Q: The target is a leucine rich repeat (LRR) protein from Bacteroidota: MINSAEEFKRLRESESKSEYQRAFTEKASIEICYDILKKYPDLAFWVAQNKTIPIEILYILAEHKNAKVRCMVARKRKIDDFILDKLREDPDEAVRYVLICNTNLSNEKKKLIKTSDSVWLEKQLKEIVENTL

The starting minibinder is: SLEELIEVLREKLKKDPERAREFEKFIDILLSDDDDDGNNEKAIMLIIFKAYSDVMPSSSIFFFLN

Backbone model:
Amino acid sequence: MINSAEEFKRLRESESKSEYQRAFTEKASIEICYDILKKYPDLAFWVAQNKTIPIEILYILAEHKNAKVRCMVARKRKIDDFILDKLREDPDEAVRYVLICNTNLSNEKKKLIKTSDSVWLEKQLKEIVENTL
Amino acid sequence: SLEELIEVLREKLKKDPERAREFEKFIDILLSDDDDDGNNEKAIMLIIFKAYSDVMPSSSIFFFLN
Repeated sequence: MINSAEEFKRLRESESKSEYQRAFTEKASIEICYDILKKYPDLAFWVAQNKTIPIEILYILAEHKNAKVRCMVARKRKIDDFILDKLREDPDEAVRYVLICNTNLSNEKKKLIKTSDSVWLEKQLKEIVENTL
Repeated sequence: SLEELIEVLREKLKKDPERAREFEKFIDILLSDDDDDGNNEKAIMLIIFKAYSDVMPSSSIFFFLN
């Protein structure tokens, strides 16, 4: 378990594989996740990548200014209808594409993702929906 | 392909050893998450493109995604 924002930062920045993998796999409480985001806002991408991230933190990160952070939210298996509603019309087509690729979303829900501004994205959605029954 | 993208980035980053080491840690973690995301290779490549957009021409995204 990660017990402080400073511990998360140290683990993530370690050259030791066993330590930087702990930043990815070990649980941090909602309070600690908030503290990381406040003290070390440039680590938001790595907070999003943590396998045990609380869904409440994903709700916050779905509105993050940096699209690479929102892409990490879009790939999570634990996304719900609230996150889908936040991301389905995301201005960045890469975020919407990652969401289209999320295997935890039904094809019915994938059809709610905006593609009207991108011929390429419309094609990707069509191919994924048609290649799964 | 994902493998081709990784090799291109390894080449582009070899002049910056600190960033090259960070890239290898990034890839190691990104590919280790096989049970959470049911990961589509194209989605992984787009995440990499977003993270390293400063060293990748935007036109190259089409090549790797096809």

All structures and outcomes here are computed predictions, not measurements.

The first candidate is I29->D + L46->R. Binder I29, in helix 2, rests against target Y20, Q21 and F24, and binder L46, in helix 3, against target A94 and Y97. What do these edits do to binding?

A: They strengthen predicted binding, making this the current lead. Binder D29 keeps target Y20 and F24 and forms a salt bridge with R12, which binder E22 gives up. Binder R46 adds target V98. Either charge pairing or longer reach could explain the gain.

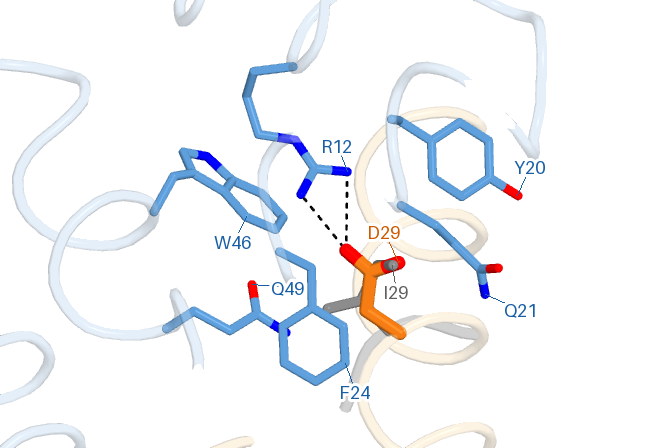
I29->D is shown with target R12, Y20, Q21 and F24, the old side chain gray, the new one orange and target residues blue. Dashes in these pictures mark polar contacts in a single prediction; the description keeps to bonds found in a majority of the models.

Q: Binder D36, in a loop, pairs with target R77, while binder A51, in helix 3, grazes target K68. Would D36->I + A51->V be expected to raise or lower binding?

A: Raise it, the predictions say, so both edits carry forward. Binder I36 has no steady partner, while V51 settles against target F45 and K68. Valine may fill spare room, and losing the loop's aspartate may also help.

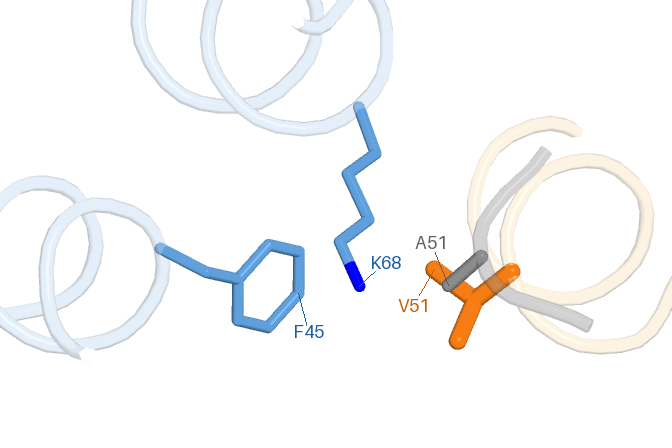
A51->V is shown with target F45 and K68.

Q: In helix 3, binder K42 lies against target Y97, and binder A43 against target V98 and C101. Would you keep K42->R + A43->S or drop it?

A: Either way; predicted binding hardly shifts, and the current lead stays. Arginine still meets target Y97, and serine keeps V98 but not C101. Similar side-chain sizes probably make the edits tolerable.

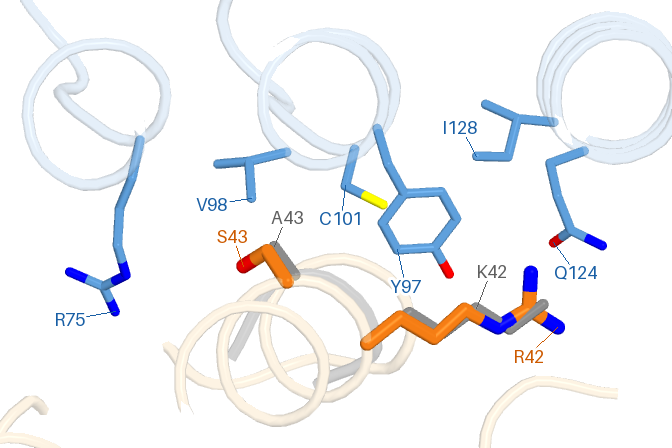
K42->R + A43->S is shown with target Y97, V98 and C101.

Q: Also in helix 3, binder G38 has no steady contact, and N40 brushes target C101. Is G38->A + N40->T likely to gain or lose affinity?

A: A gain is predicted, and this becomes the current lead. Binder A38 still has no partner, T40 only skims target C101 and T103, and binder A43 loses target V98. These contacts don't explain the gain, though replacing flexible glycine may steady the helix.

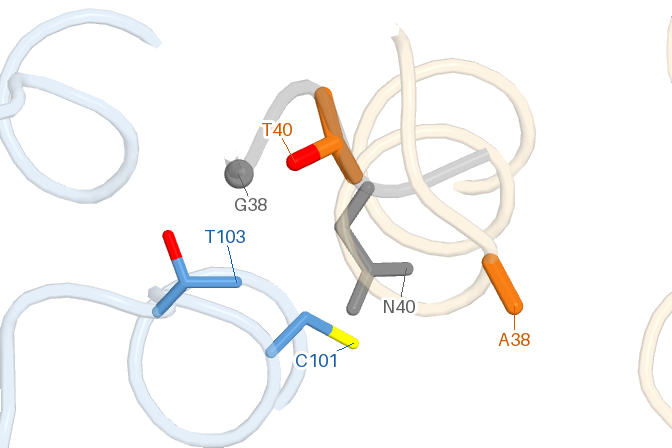
G38->A + N40->T is shown with target C101 and T103.

Q: Binder D29 meets target R12 and F24, and binder R46 spans target A94, Y97 and V98. What does D29->P + R46->K do to binding?

A: It weakens predicted binding, so the candidate is dropped. Lysine keeps arginine's partners and adds target W120; proline keeps target F24 but loses the R12 salt bridge. Proline also lacks a backbone hydrogen-bond donor and may strain helix 2.

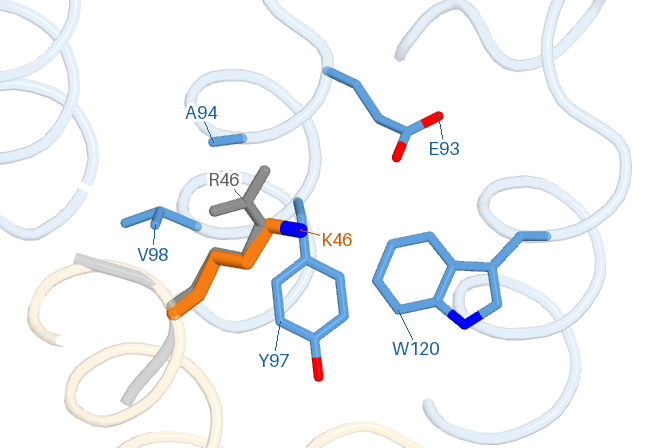
R46->K is shown with target A94, Y97, V98 and W120.

Q: Binder E22, in helix 2, lightly touches target R12 and W46, and binder K42 rests on target Y97. Would E22->D + K42->R raise or lower binding?

A: Neither; modelled binding is about level, and the current lead stands. Aspartate sits more closely against target W46, and arginine stays on target Y97. Both edits preserve charge, which may be why little changes.

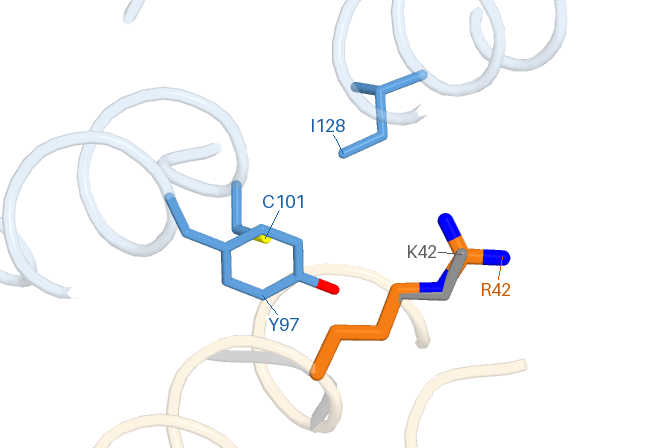
K42->R is shown with target Y97, C101 and I128.

Q: Binder D28, in helix 2, has a salt bridge to target K17 and a hydrogen bond to Y20; binder I36 has no steady partner. Would you keep D28->E + I36->D?

A: Drop it; predicted binding suffers. Glutamate retains both bonds, while binder D36 touches target K51, pairs with K76 and bonds backbone to backbone with R77. The extra contacts don't explain the loss, though the acidic loop might be drawn into a less favorable arrangement.

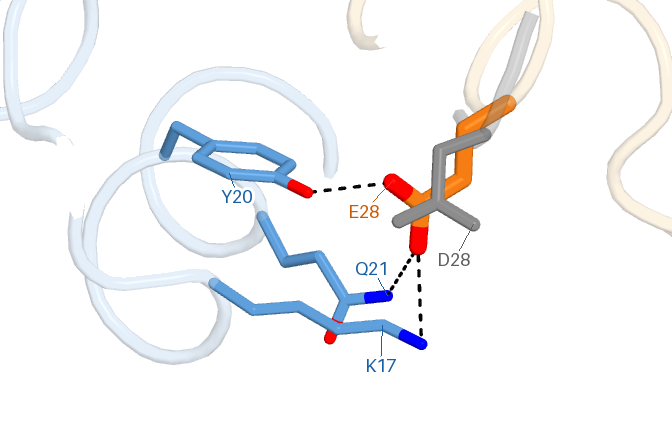
D28->E is shown with target K17, Y20 and Q21.

Q: Binder L30, in helix 2, grazes target Q49 and R75. Binder F62, in helix 4, leans on target W120, and the binder's terminal N66 hydrogen-bonds to target W120 and Q124. Is L30->I + F62->R + N66->D likely to gain or lose affinity?

A: It is expected to gain, and all three edits join the current lead. Each position keeps its partners, while binder F26 gains target M72. Arginine can lie favorably against a tryptophan ring, but no edit can be credited individually.

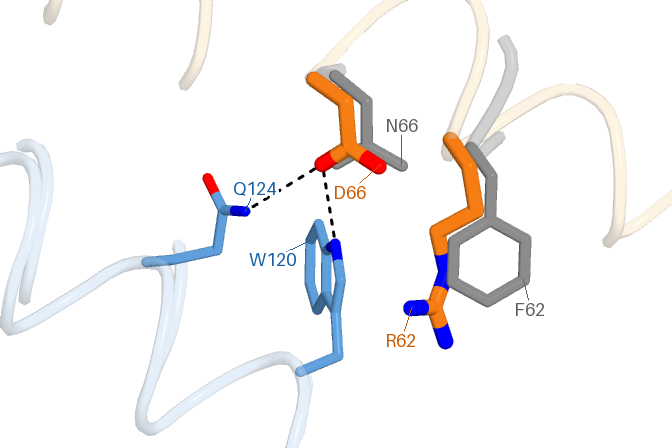
F62->R + N66->D is shown with target W120 and Q124.

Q: Binder N39, in helix 3, contacts target C101, and binder L65, in helix 4, contacts target Y97 and W120. What does N39->I + L65->T do to binding?

A: It weakens computed binding, and neither edit stays. Isoleucine adds target T103 and I128, but threonine scarcely reaches target W120, which binder R62 and D66 also lose. Loosening helix 4 from this aromatic patch plausibly outweighs the new contacts.

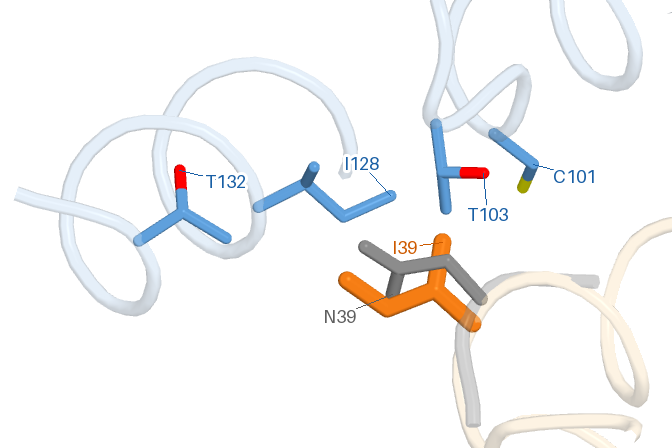
N39->I is shown with target C101, T103 and I128.

Q: Binder D28 now touches target K17 and hydrogen-bonds to Y20 and Q21, while binder I36 remains free. Against this current lead, would D28->E + I36->D raise or lower binding?

A: Lower it sharply, by prediction, so it is set aside. Binder E28 keeps only target Y20, and binder D36 again engages target K51, K76 and R77. Binder N39 and A43 lose target C101 and V98, suggesting that the loop's contacts come at helix 3's expense.

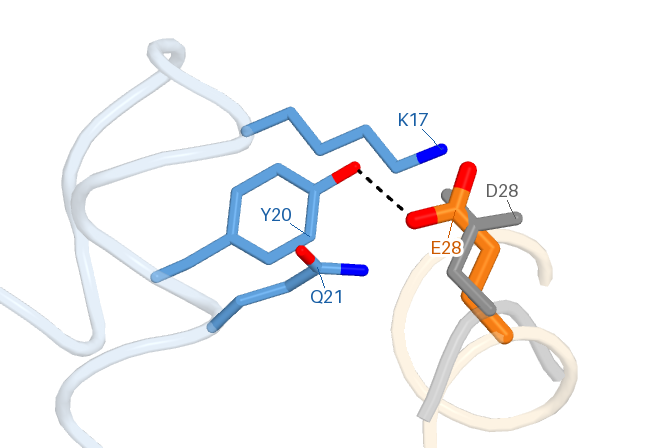
D28->E is shown with target K17, Y20 and Q21.

Q: With binder I36 unpartnered and K42 on target Y97, would you keep I36->D + K42->R or drop it?

A: Drop it; predicted binding suffers badly. Aspartate forms salt bridges with target K76 and K78, and arginine hydrogen-bonds to target Y97 and Q124, but binder F26 and D28 lose contacts. Since K42->R appears in neutral candidates, suspicion falls on the aspartate.

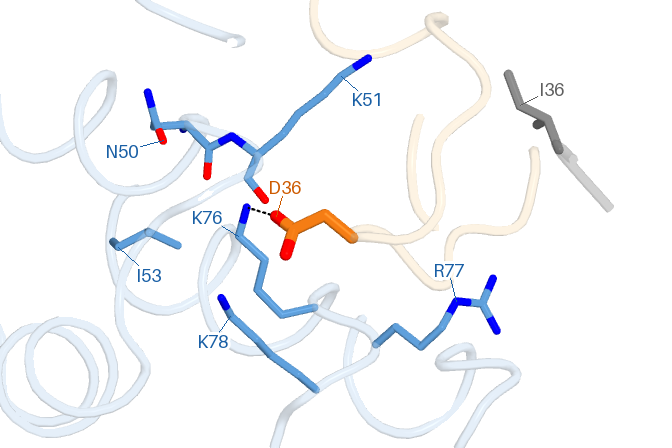
I36->D is shown with target K51, K76, R77 and K78, the old binder laid onto the new pose.

Q: Binder E22 now just brushes target W46, and binder K42 still meets target Y97. Is E22->D + K42->R likely to gain or lose affinity here?

A: Likely neither; predicted affinity holds, and so does the current lead. Aspartate rests against target W46, and arginine adds a hydrogen bond to target Q124. That bond may be worth little more than bonding to water.

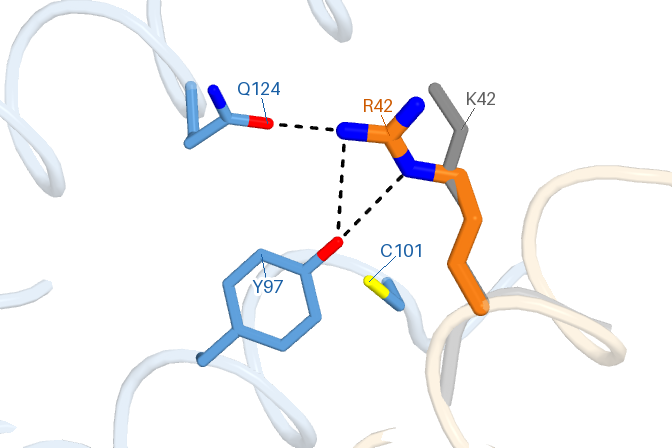
K42->R is shown with target Y97, C101 and Q124.

Q: Neither binder I36 nor S58, in helix 4, steadily touches the target. What does I36->D + S58->E do to binding?

A: It weakens modelled binding and is discarded. Glutamate finds no partner, while aspartate meets target K51 and the R77 backbone. Helix 3 again loses contacts with target C101 and V98, consistent with a costly loop rearrangement.

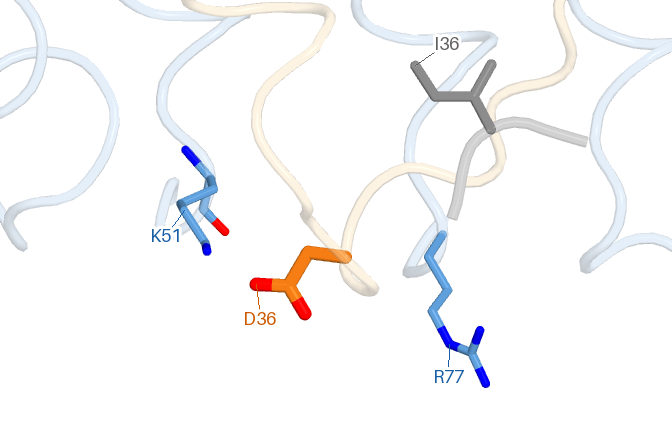
I36->D is shown with target K51 and R77, the old binder laid onto the new pose.

Q: Binder D28 meets target K17, Y20 and Q21, while binder N39 and K42 meet target C101 and Y97, respectively. Would D28->E + N39->E + K42->R raise or lower binding?

A: The predictions say lower, so the current lead remains. Binder E28 and E39 form salt bridges with target K17 and K110, and arginine hydrogen-bonds to target Y97. Binder K25 loses its bond to the backbone of target R12, but the contacts offer no clear explanation.

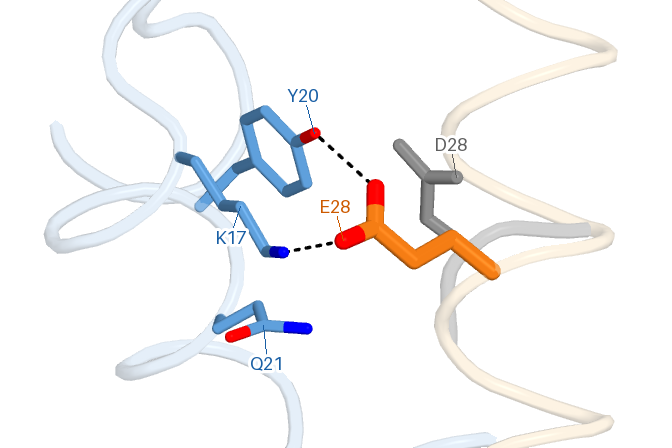
D28->E is shown with target K17, Y20 and Q21.

Q: Binder I47, in helix 3, sits among target F45, C71, M72, R75 and V98, and binder L65 against target Y97 and W120. Would you keep I47->A + L65->Y?

A: Drop it; predicted binding falls steeply. Alanine only grazes target M72 and V98, and tyrosine keeps target W120 but not Y97. An underfilled hydrophobic pocket is a likely cause, though binder R62 and D66 also lose target W120.

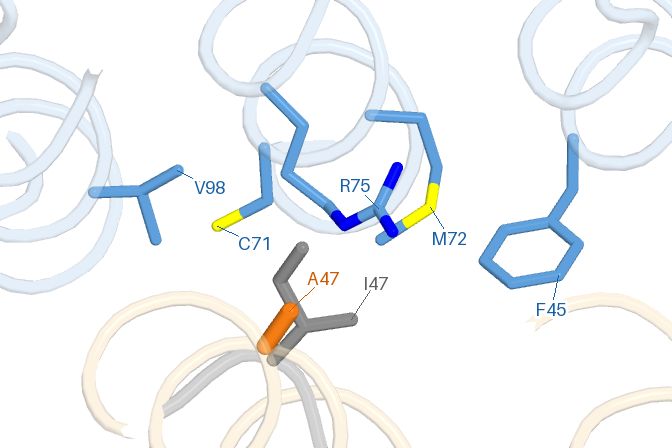
I47->A is shown with target F45, C71, M72, R75 and V98.

Q: Binder I47 occupies that same pocket, and R62 lies on target W120. Is I47->W + R62->E likely to gain or lose affinity?

A: A large loss is predicted, so neither edit is kept. Tryptophan retains most pocket contacts, but binder R46 loses target V98 and binder V51 loses target F45, suggesting crowding. Glutamate has no steady contact, so leaving target W120 may contribute too.

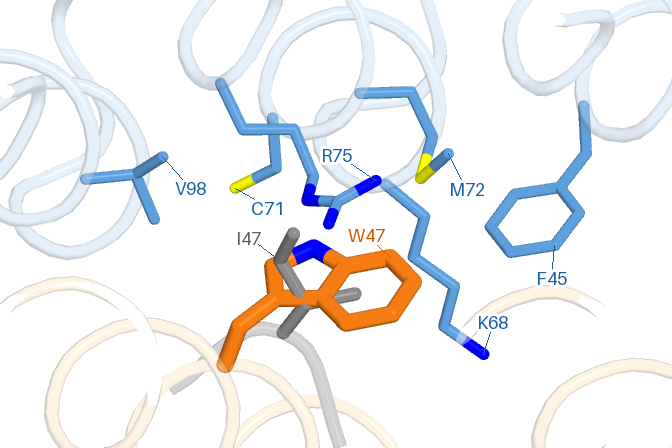
I47->W is shown with target F45, C71, M72 and V98.

Q: Binder R62 rests on target W120, and binder D66 hydrogen-bonds to target W120 and Q124. What does R62->K + D66->N do to binding?

A: Nothing notable; predicted binding holds steady, and the current lead is unchanged. Lysine only skims target W120, and asparagine has no steady partner. The terminal hydrogen bonds therefore seem dispensable.

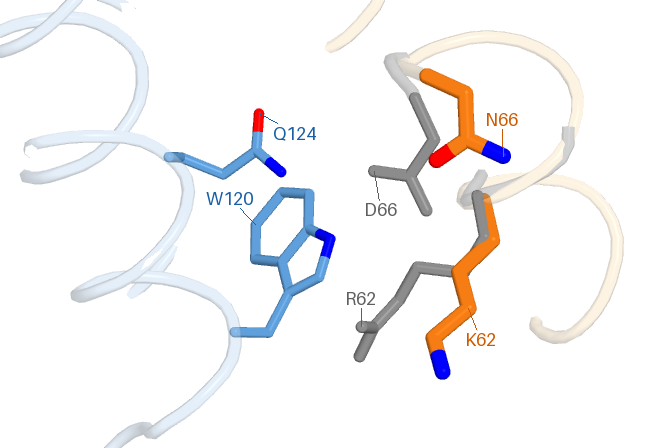
R62->K + D66->N is shown with target W120 and Q124.

Q: Binder K25, in helix 2, touches target Y20 and hydrogen-bonds to the backbone of target R12 and S14. Binder K50, in helix 3, touches target K68 and A94 and forms a salt bridge with D92. Would K25->Y + K50->Y raise or lower binding?

A: Lower it greatly, as modelled, so it is dropped. Binder Y25 bonds to the backbone of target S14 and E15. Binder Y50 spreads onto target A67 and C71 but trades the D92 salt bridge for a hydrogen bond. Losing positive charge near target E15 and D92 may be the cost.

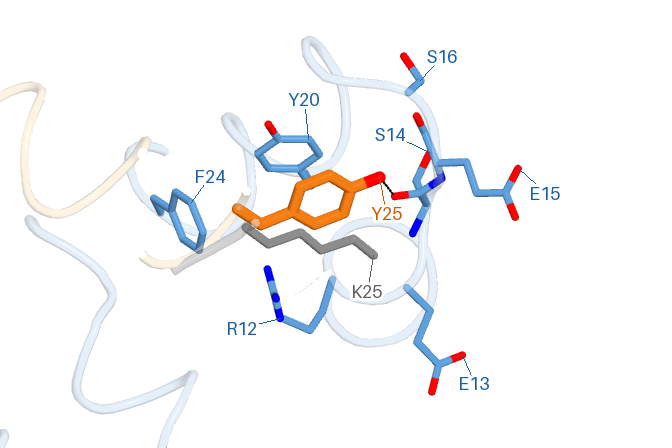
K25->Y is shown with target R12, S14, E15 and Y20.

Q: Binder E22 brushes target W46, and binder D29 now rests only on target F24. Would you keep E22->Y + D29->T or drop it?

A: Drop it; predicted binding suffers. Tyrosine hydrogen-bonds to target W46, and threonine bonds to target R12 while touching F24, W46 and Q49. Binder K25 and F26 lose contacts, so the new side chains may displace their neighbors.

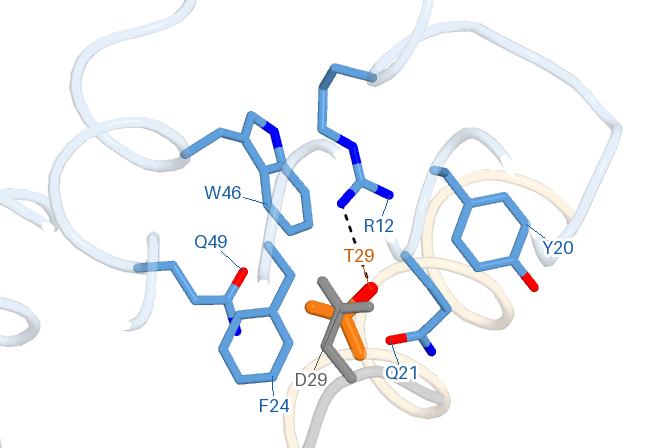
D29->T is shown with target R12, F24, W46 and Q49.

Q: Which design is best overall?

A: The current lead, carrying I29->D + L30->I + D36->I + G38->A + N40->T + L46->R + A51->V + F62->R + N66->D. It is predicted to bind far better than the start, with a confidently modelled interface. Its sequence is: SLEELIEVLREKLKKDPERAREFEKFIDDILSDDDIDANTEKAIMRIIFKVYSDVMPSSSIRFFLD

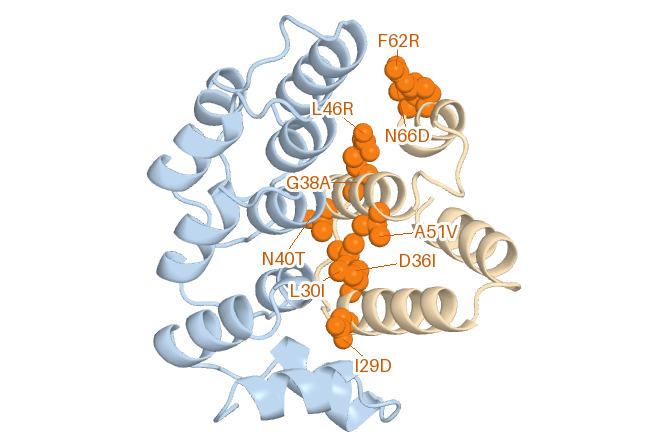
The whole final complex is shown with the target pale blue, the binder pale orange and side chains that differ from the start as orange spheres.

Q: What does this target want from a binder?

A: Because the edits come in groups, individual preferences are inferred. In binder helix 3, the predictions favor a medium hydrophobic residue like I47 among target F45, M72 and V98, with binder V51 alongside. They also favor binder R46 across target A94, Y97 and V98, and positive binder K50 facing target D92.

In helix 2, they favor binder K25 at the target backbone near S14, aromatic binder F26 against target F45 and W46, and short acidic binder D28 and D29 beside target Y20 and F24. In helix 4, they favor leucine at 65 and arginine or lysine at 62, near target W120. Binder positions 22, 42, 43 and 66 appear to tolerate conservative edits.

The predictions disfavor candidates with a tiny or bulky residue at binder position 47, tyrosines at 25 and 50, proline or threonine at 29, or replacements for N39 or L65. Most persistently, they disfavor aspartate at 36, even when it adds salt bridges to the target.